# Antibody replacements against a Pseudovibrio DUF7878 protein

The target is a DUF7878 domain-containing protein from Pseudovibrio, possibly just one domain of it.

Target sequence: MTTLRFEFERETSNDRNADLSALITAEGHLTIFFENKIVFNEANVLLGEFAIYAEAWLRKADKDGLLPFRYSSMDYEEEVILQTIPKDGMLALRSPWFNAEHNRDVQILPEEFFVALKKFVNAYLAEVPELKRLCPVLSSDL

Starting antibody Fv, with heavy (HC) and light (LC) chains each numbered sequentially: VH: QVQLLESGAVLARPGTSVKISCKASGFNITNYDMHWVKQRPGQGLEWIGGNDSLSGALMYDPKFQGRVTITADTSTSTVFMELSSLRSEDTAVYYCARSRHFSFDYWGQGTLVTVSS VL: DIQMTQSPSSLSASVGDRVTITCKASQDVFVQLSWYQQKPEKAPKSLIYYTAVLADGVPSRFSGSGSGTDYTLTISSLQPEDFATYYCLQTYDYPYTFGGGTKVEIK

The predicted pose of the binder on its target:
Amino acid sequence: MTTLRFEFERETSNDRNADLSALITAEGHLTIFFENKIVFNEANVLLGEFAIYAEAWLRKADKDGLLPFRYSSMDYEEEVILQTIPKDGMLALRSPWFNAEHNRDVQILPEEFFVALKKFVNAYLAEVPELKRLCPVLSSDL
Amino acid sequence: QVQLLESGAVLARPGTSVKISCKASGFNITNYDMHWVKQRPGQGLEWIGGNDSLSGALMYDPKFQGRVTITADTSTSTVFMELSSLRSEDTAVYYCARSRHFSFDYWGQGTLVTVSS
Amino acid sequence: DIQMTQSPSSLSASVGDRVTITCKASQDVFVQLSWYQQKPEKAPKSLIYYTAVLADGVPSRFSGSGSGTDYTLTISSLQPEDFATYYCLQTYDYPYTFGGGTKVEIK
């Protein structure tokens, strides 16, 4: 019963001595599912950068979650890649890269967005523990 | 081309209010948090507060809470800061700035506010 | 509030020198630390964000590093246009706080 799900796949990298810039700019594939349909499916996403944005929002968001999330990427000319628009107790999730054929409106509960992002951050940091020093992990192993 | 153009210098008396504008061009202000920064003559930079122009969410440094109001008019792409109950220590240059990547990537030219003693 | 202690408050250097400026935070700011350059009577200019990523158009002689509470801005070979005041800013938690600034002067 997961309305929203973030999945990722890292590009293969042997980066045991990665400096901070390399960790932030680490690329991968990001897939977002809404009601079990893919609404976002992009290669060459800066997953480290996205994780930092996600953690920053998670740290500041009330559990009712009406604080806007806005992800801007240093790699792209689009001003915002993924955002939430709070309205009427819900979040409208938007991206210029959403698959228009399968998604017109992505409306989610704030707590669902919070849980989905928290799961992403925890899963990403488990794969890239070096970045963990840079993103305070919200404990969610449960 | 991103640009932030602030309103002109102000001479004000103590106890009055001032409202400074910051007109944005080259980007959509609803996509960014917009911030205000104070700099007293010969002193460092001090963050005042910021807002999300789309949702209206606001954050202020407690030192300015109750005296500062930050607003936006998205139809004119303009952000405003109003500072009330002016004091001599409010004499400063006031900058608006756009937030991106957890940093201030573009700044206005600054507005000098002078509070006569 | 997170205090940012920037040092030195001023320094004198010659063209070609390596300059190092530090900011120490009162708690971990998790790389949400940026650096700004300000020349007299001008607005600050973004140099570095995410601790180490150069802003567009910033020369490669500028670099940033650090983690946890300790952050450094380095200018590898000082140029005449680099004489200015430098500030760090933490944006990890509200209120956002600047370091006190470092004035870099011609020796």

Every structure and change in binding described here comes from computation, and none has been observed experimentally.

## HC CDR3 and LC CDR1

Q: Round 1 takes the starting design as the template, the best design so far. What does HC Arg100→Gly do?

A: Predicted binding is much weaker. In the template, this CDR3 arginine rests against target Ser72 and hydrogen-bonds to the backbone of target Ser73. The glycine variant cannot be placed reliably on the target. Losing the side chain probably removes an anchor and may also loosen the loop. Arginine stays.

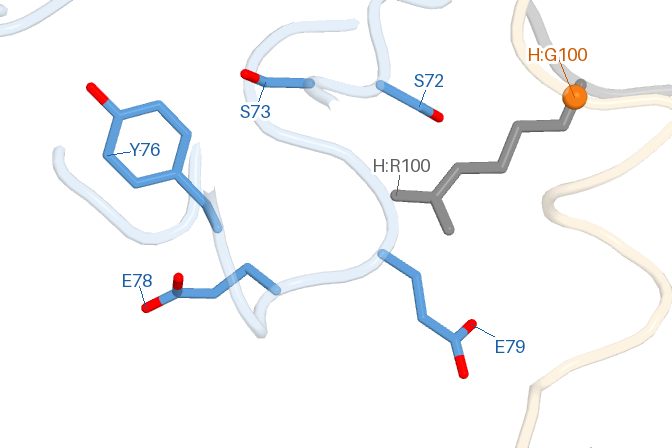
HC Arg100→Gly near target Ser72 and Ser73, with the old side chain in gray, the new residue in orange and target residues in blue. Here and below, any dashes link polar atoms that lie close in one sampled model; the text counts only contacts that most of the models share.

Q: How does LC Val31→Ile fare in round 2?

A: The variant is expected to be a much weaker binder. Valine sits in CDR1 against the target's nonpolar Leu20 and Leu134. Isoleucine has the same chemistry and just one more carbon, yet it yields no dependable model of the complex. Space may be tight here, and the template keeps valine.

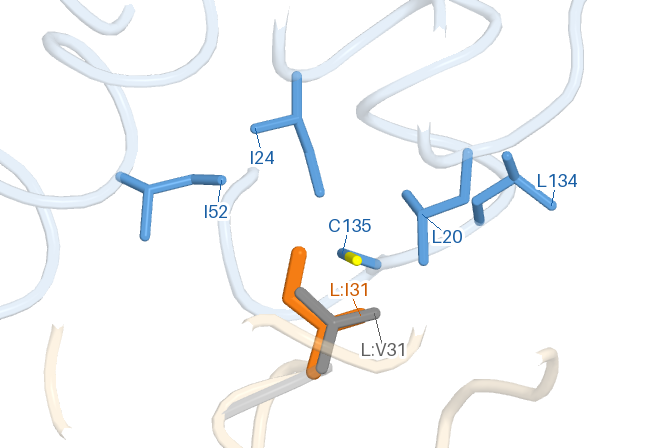
LC Val31→Ile among target Leu20, Ile24, Ile52 and Leu134.

Q: Round 3 tries LC Val31→Asn. What follows?

A: Predicted binding is weaker. Asparagine still meets target Leu134 but loses Leu20. Farther away, HC Asp52 gives up its salt bridge to target Arg70, while HC Thr30 and Ser53 gain hydrogen bonds to that arginine. A polar amide is a poor partner for leucines, so these two rounds suggest a site suited to something both small and nonpolar. Valine remains.

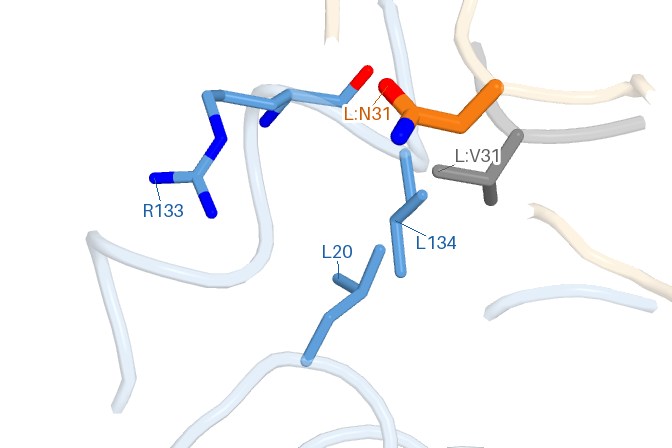
LC Val31→Asn beside target Leu20, Arg133 and Leu134.

Q: What comes of the neighboring replacement LC Phe30→Trp in round 4?

A: This design is expected to be a stronger binder. Phenylalanine lies against target Leu134 and Pro136, and tryptophan keeps both while also reaching Cys135. Its broader ring plausibly covers this nonpolar loop more fully. LC Tyr50 also gains a hydrogen bond to target Glu49, although HC Asp52 and Ser55 slip off target Pro68. The Trp30 design becomes the template.

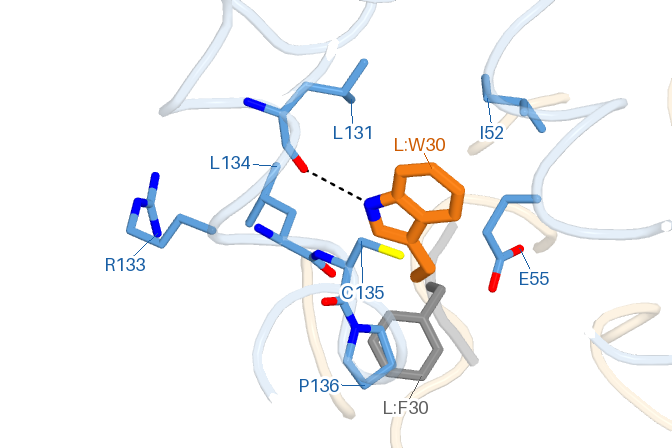
LC Phe30→Trp along target Leu134, Cys135 and Pro136.

## The HC loops

Q: Round 5 combines HC Leu54→Met with HC Phe102→Tyr. How does the pair do?

A: Predicted binding is far weaker. Leu54, in CDR2, only grazes target Ile85, whereas Phe102, in CDR3, sits against Ile52, Tyr53 and Ala56 of a target helix. With both replaced, no trustworthy bound arrangement emerges. This round alone cannot separate their effects, and neither is kept.

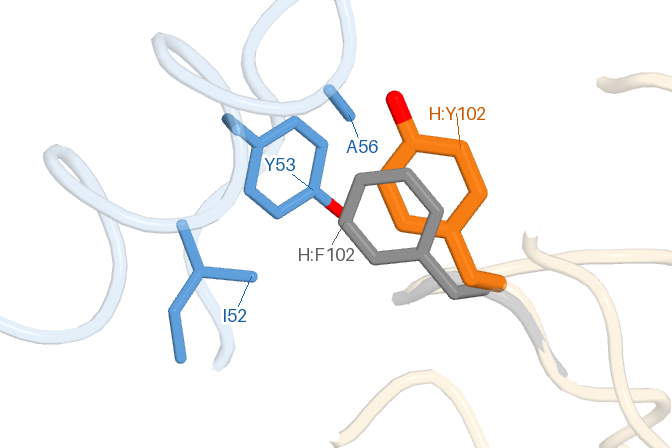
HC Phe102→Tyr, one of the two replacements, beside target Ile52, Tyr53 and Ala56.

Q: What happens in round 6, with HC Phe102→Tyr alone?

A: Again the design is expected to be a much weaker binder, and again its placement is uncertain. Tyrosine is therefore enough to account for round 5, leaving the effect of methionine unknown. The added hydroxyl may lack room or a hydrogen-bond partner against target Ile52, Tyr53 and Ala56. Phenylalanine stays.

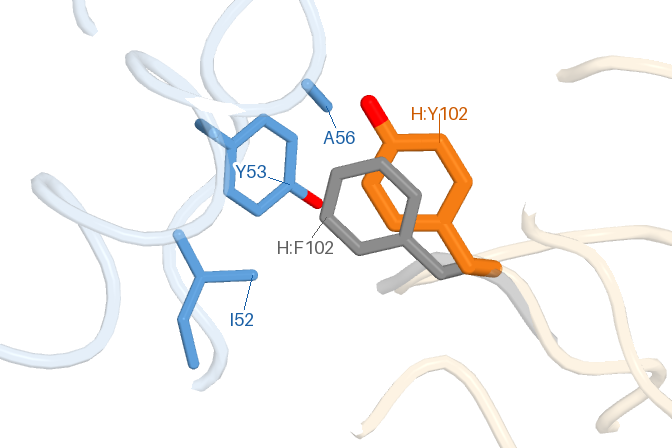
HC Phe102→Tyr with target Ile52, Tyr53 and Ala56.

Q: In round 7, what is the effect of HC Tyr32→Ala?

A: Weaker binding is predicted. The CDR1 tyrosine leans on target Glu79, while alanine merely brushes target Arg70. Several polar links also disappear: HC Asp52 to target Arg70, HC Arg100 to target Ser72, and HC His101 to target Tyr53. New LC contacts with target Ser21 and Arg59 apparently do not compensate. The ring may help brace the surrounding loops, and the template retains it.

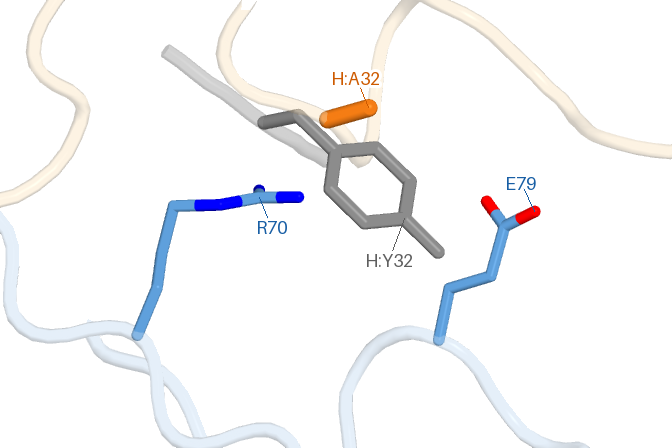
HC Tyr32→Ala near target Arg70 and Glu79.

## LC CDR1 and CDR2

Q: Where does LC Val53→Ile lead in round 8?

A: Predicted binding is stronger. Valine at this CDR2 position touches target Met74, whereas isoleucine settles against Ser21 and Ile24 on a target helix. HC Ser55 also regains its contact with target Pro68. The longer nonpolar side chain seems to reach that helix better. Ile53 joins Trp30 in the template.

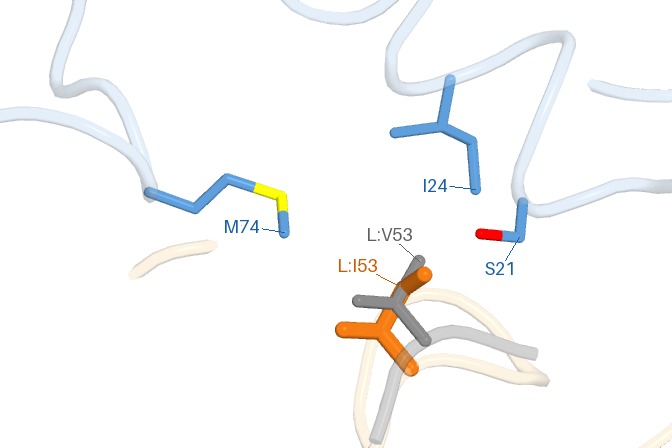
LC Val53→Ile near target Ser21, Ile24 and Met74.

Q: Round 9 makes the replacement LC Trp30→Val. What is the result?

A: The variant is expected to be a weaker binder. Valine keeps target Leu134 and Pro136 but misses Cys135, and neighboring LC Val31 trades target Ile52 for Leu20. Hydrogen bonds from HC Thr30 to target Arg70 and from HC Arg100 to target Ser72 are also lost. A short, branched side chain probably covers the loop less well than a ring. Tryptophan stays for the next round.

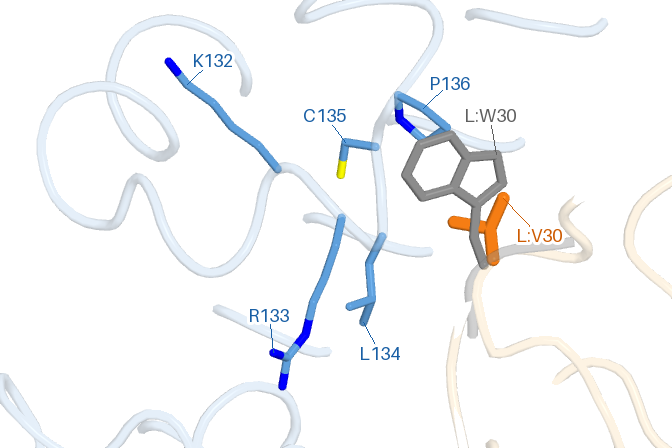
LC Trp30→Val beside target Leu134, Cys135 and Pro136.

Q: What do LC Trp30→Phe and LC Thr51→Ile do together in round 10?

A: Stronger binding is predicted. Phenylalanine now touches target Leu134, Cys135 and Pro136, just as tryptophan does. Isoleucine, like threonine before it, lies against target Leu20. The only other change is a lost backbone hydrogen bond from HC Thr30 to target Arg70, so the contacts do not explain the gain.

Exchanging a hydroxyl for hydrocarbon beside a leucine makes chemical sense, and round 4 favors tryptophan over phenylalanine in an earlier template. Still, Ile51 is never tested alone, so the credit belongs to the pair. Both enter the template.

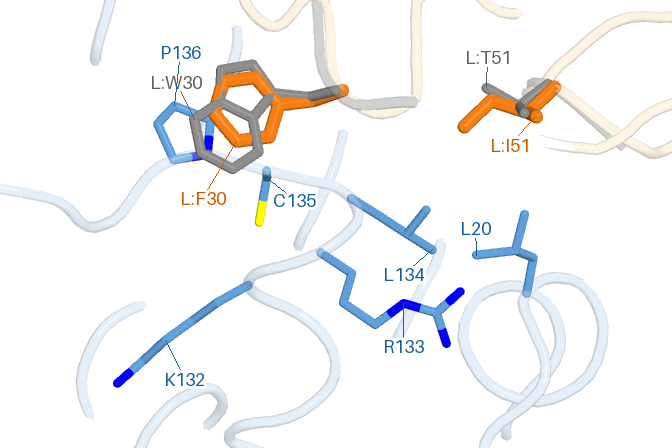
LC Trp30→Phe and LC Thr51→Ile with target Leu20, Leu134, Cys135 and Pro136.

## Around target Glu79, Ala56 and Arg59

Q: Round 11 pairs HC Phe27→Leu with HC Tyr32→Phe. How does it compare?

A: Predicted binding is essentially unchanged. Position 27 only skims target Glu79 with either residue, and Phe32 rests on Glu79 as tyrosine does. Small shifts occur elsewhere: the backbone hydrogen bond to target Arg70 passes from HC Asn31 to HC Thr30, and LC Asp93 loses its salt bridge to target Lys63. Read alongside round 7, this suggests that the ring at position 32 matters more than its hydroxyl. The template stays as it is.

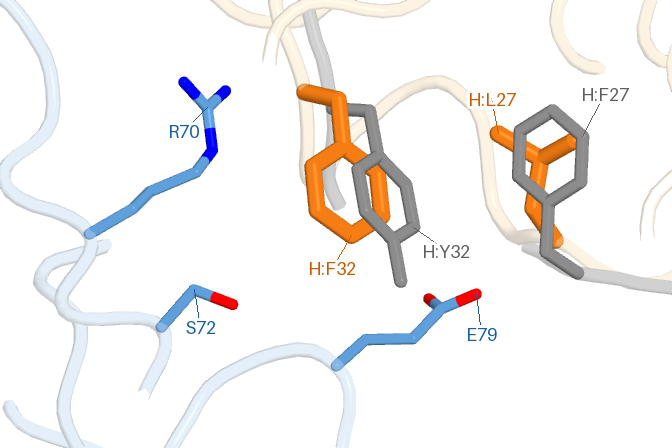
HC Tyr32→Phe and HC Phe27→Leu near target Arg70, Ser72 and Glu79.

Q: What does LC Gln32→Met bring in round 12?

A: It is expected to be a far weaker binder. The CDR1 glutamine hydrogen-bonds to target Arg59. Methionine, similar in size but lacking the amide, lies against target Ala56 instead. LC Phe30 picks up target Ile52 and Glu55, but LC Val31 loses its backbone hydrogen bond with target Leu134, and LC Tyr50 parts from target Glu49. The link to Arg59 may hold the LC loops in position, and glutamine is retained.

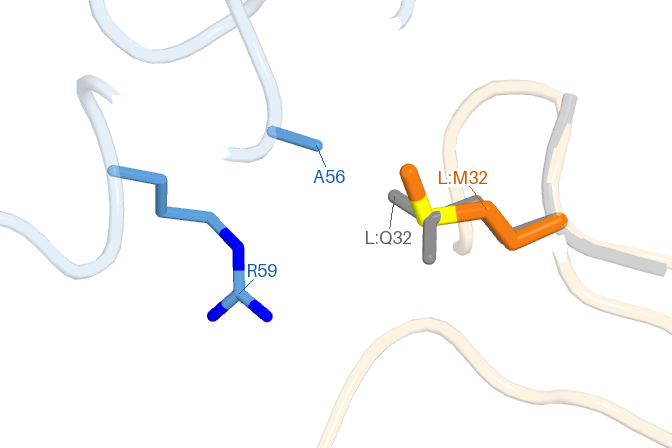
LC Gln32→Met beside target Ala56 and Arg59.

Q: How does the design respond to HC Phe102→Arg in round 13?

A: Predicted binding is much weaker. The template's ring covers target Ile52, Tyr53 and Ala56, while the arginine variant has no reliable bound position. A positive charge is probably costly on this largely nonpolar patch, particularly with target Lys60 nearby. The replacement is dropped.

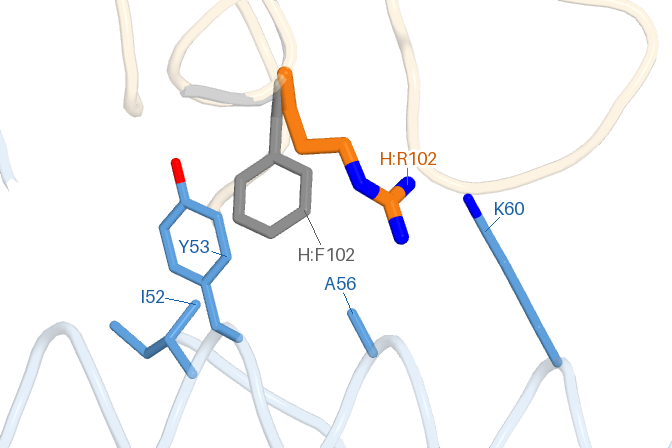
HC Phe102→Arg, overlaid on the template's pose, near target Ile52, Tyr53, Ala56 and Lys60.

Q: And HC Phe102→Ile, in round 14?

A: This too is expected to be a much weaker binder. Isoleucine loses target Ile52 and Ala56 and makes only glancing contact with Tyr53. Next door, HC His101 loses a hydrogen bond to target Tyr53 and its contact with Ser72, though new contacts appear with target Ile24, Met74 and Tyr76. Together, the three alternatives suggest that the site needs a flat ring with no polar tip, since nonpolar character alone is insufficient. Phenylalanine remains.

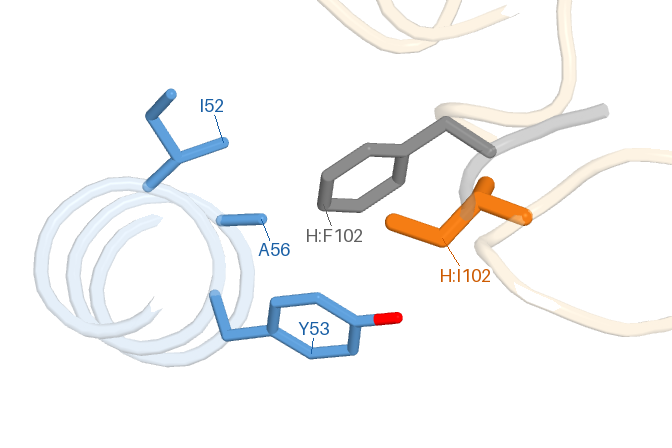
HC Phe102→Ile facing target Ile52, Tyr53 and Ala56.

Q: Round 15 combines LC Tyr92→Val and LC Asp93→Leu in CDR3. What happens?

A: Predicted binding is weaker. Tyr92 lies against target Arg59 and Pro136 and hydrogen-bonds to Arg59 through its backbone, whereas valine only brushes target Arg59 and Lys60. Asp93 forms a salt bridge with target Lys63, while leucine finds no lasting partner. Either loss could contribute, and neither replacement is carried forward.

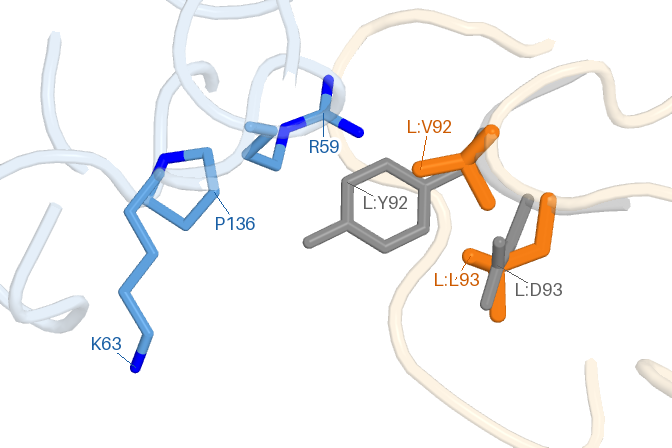
LC Tyr92→Val and LC Asp93→Leu near target Arg59, Lys63 and Pro136.

## The whole interface

The best design is the template from round 10. It is expected to be a much stronger binder than the starting design, and its interface is modelled with confidence. It differs only by LC Thr51→Ile and LC Val53→Ile, since LC position 30 has returned to phenylalanine.

Final sequences: VH: QVQLLESGAVLARPGTSVKISCKASGFNITNYDMHWVKQRPGQGLEWIGGNDSLSGALMYDPKFQGRVTITADTSTSTVFMELSSLRSEDTAVYYCARSRHFSFDYWGQGTLVTVSS VL: DIQMTQSPSSLSASVGDRVTITCKASQDVFVQLSWYQQKPEKAPKSLIYYIAILADGVPSRFSGSGSGTDYTLTISSLQPEDFATYYCLQTYDYPYTFGGGTKVEIK

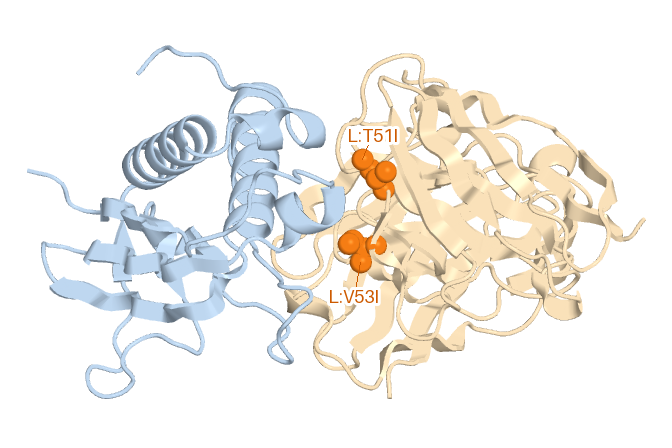
The final complex, with the target in pale blue, the antibody in pale orange and side chains that differ from the start as orange spheres.

On the HC, the predictions favor Phe102 against target Ile52, Tyr53 and Ala56, Arg100 bonding to target Ser72 and Ser73, and an aromatic ring at position 32 against target Glu79. HC His101 at target Tyr53 and the salt bridges from HC Asp33 and Asp52 to target Arg70 also feature in the modelled interface, though no round replaces them.

On the LC, they favor an aromatic residue at 30 over target Leu134 to Pro136, a compact valine at 31, and a hydrogen-bonding glutamine at 32 for target Arg59. Isoleucine suits position 53 beside target Ser21 and, less certainly, position 51 beside target Leu20. LC Tyr92 and Asp93 are best kept together, facing target Arg59 and Lys63.

The predictions argue against shrinking the contacting rings, removing the HC Arg100 side chain, making LC Val31 larger or polar, taking the amide from LC Gln32, or giving HC position 102 a hydroxyl, a positive charge or a branched aliphatic side chain.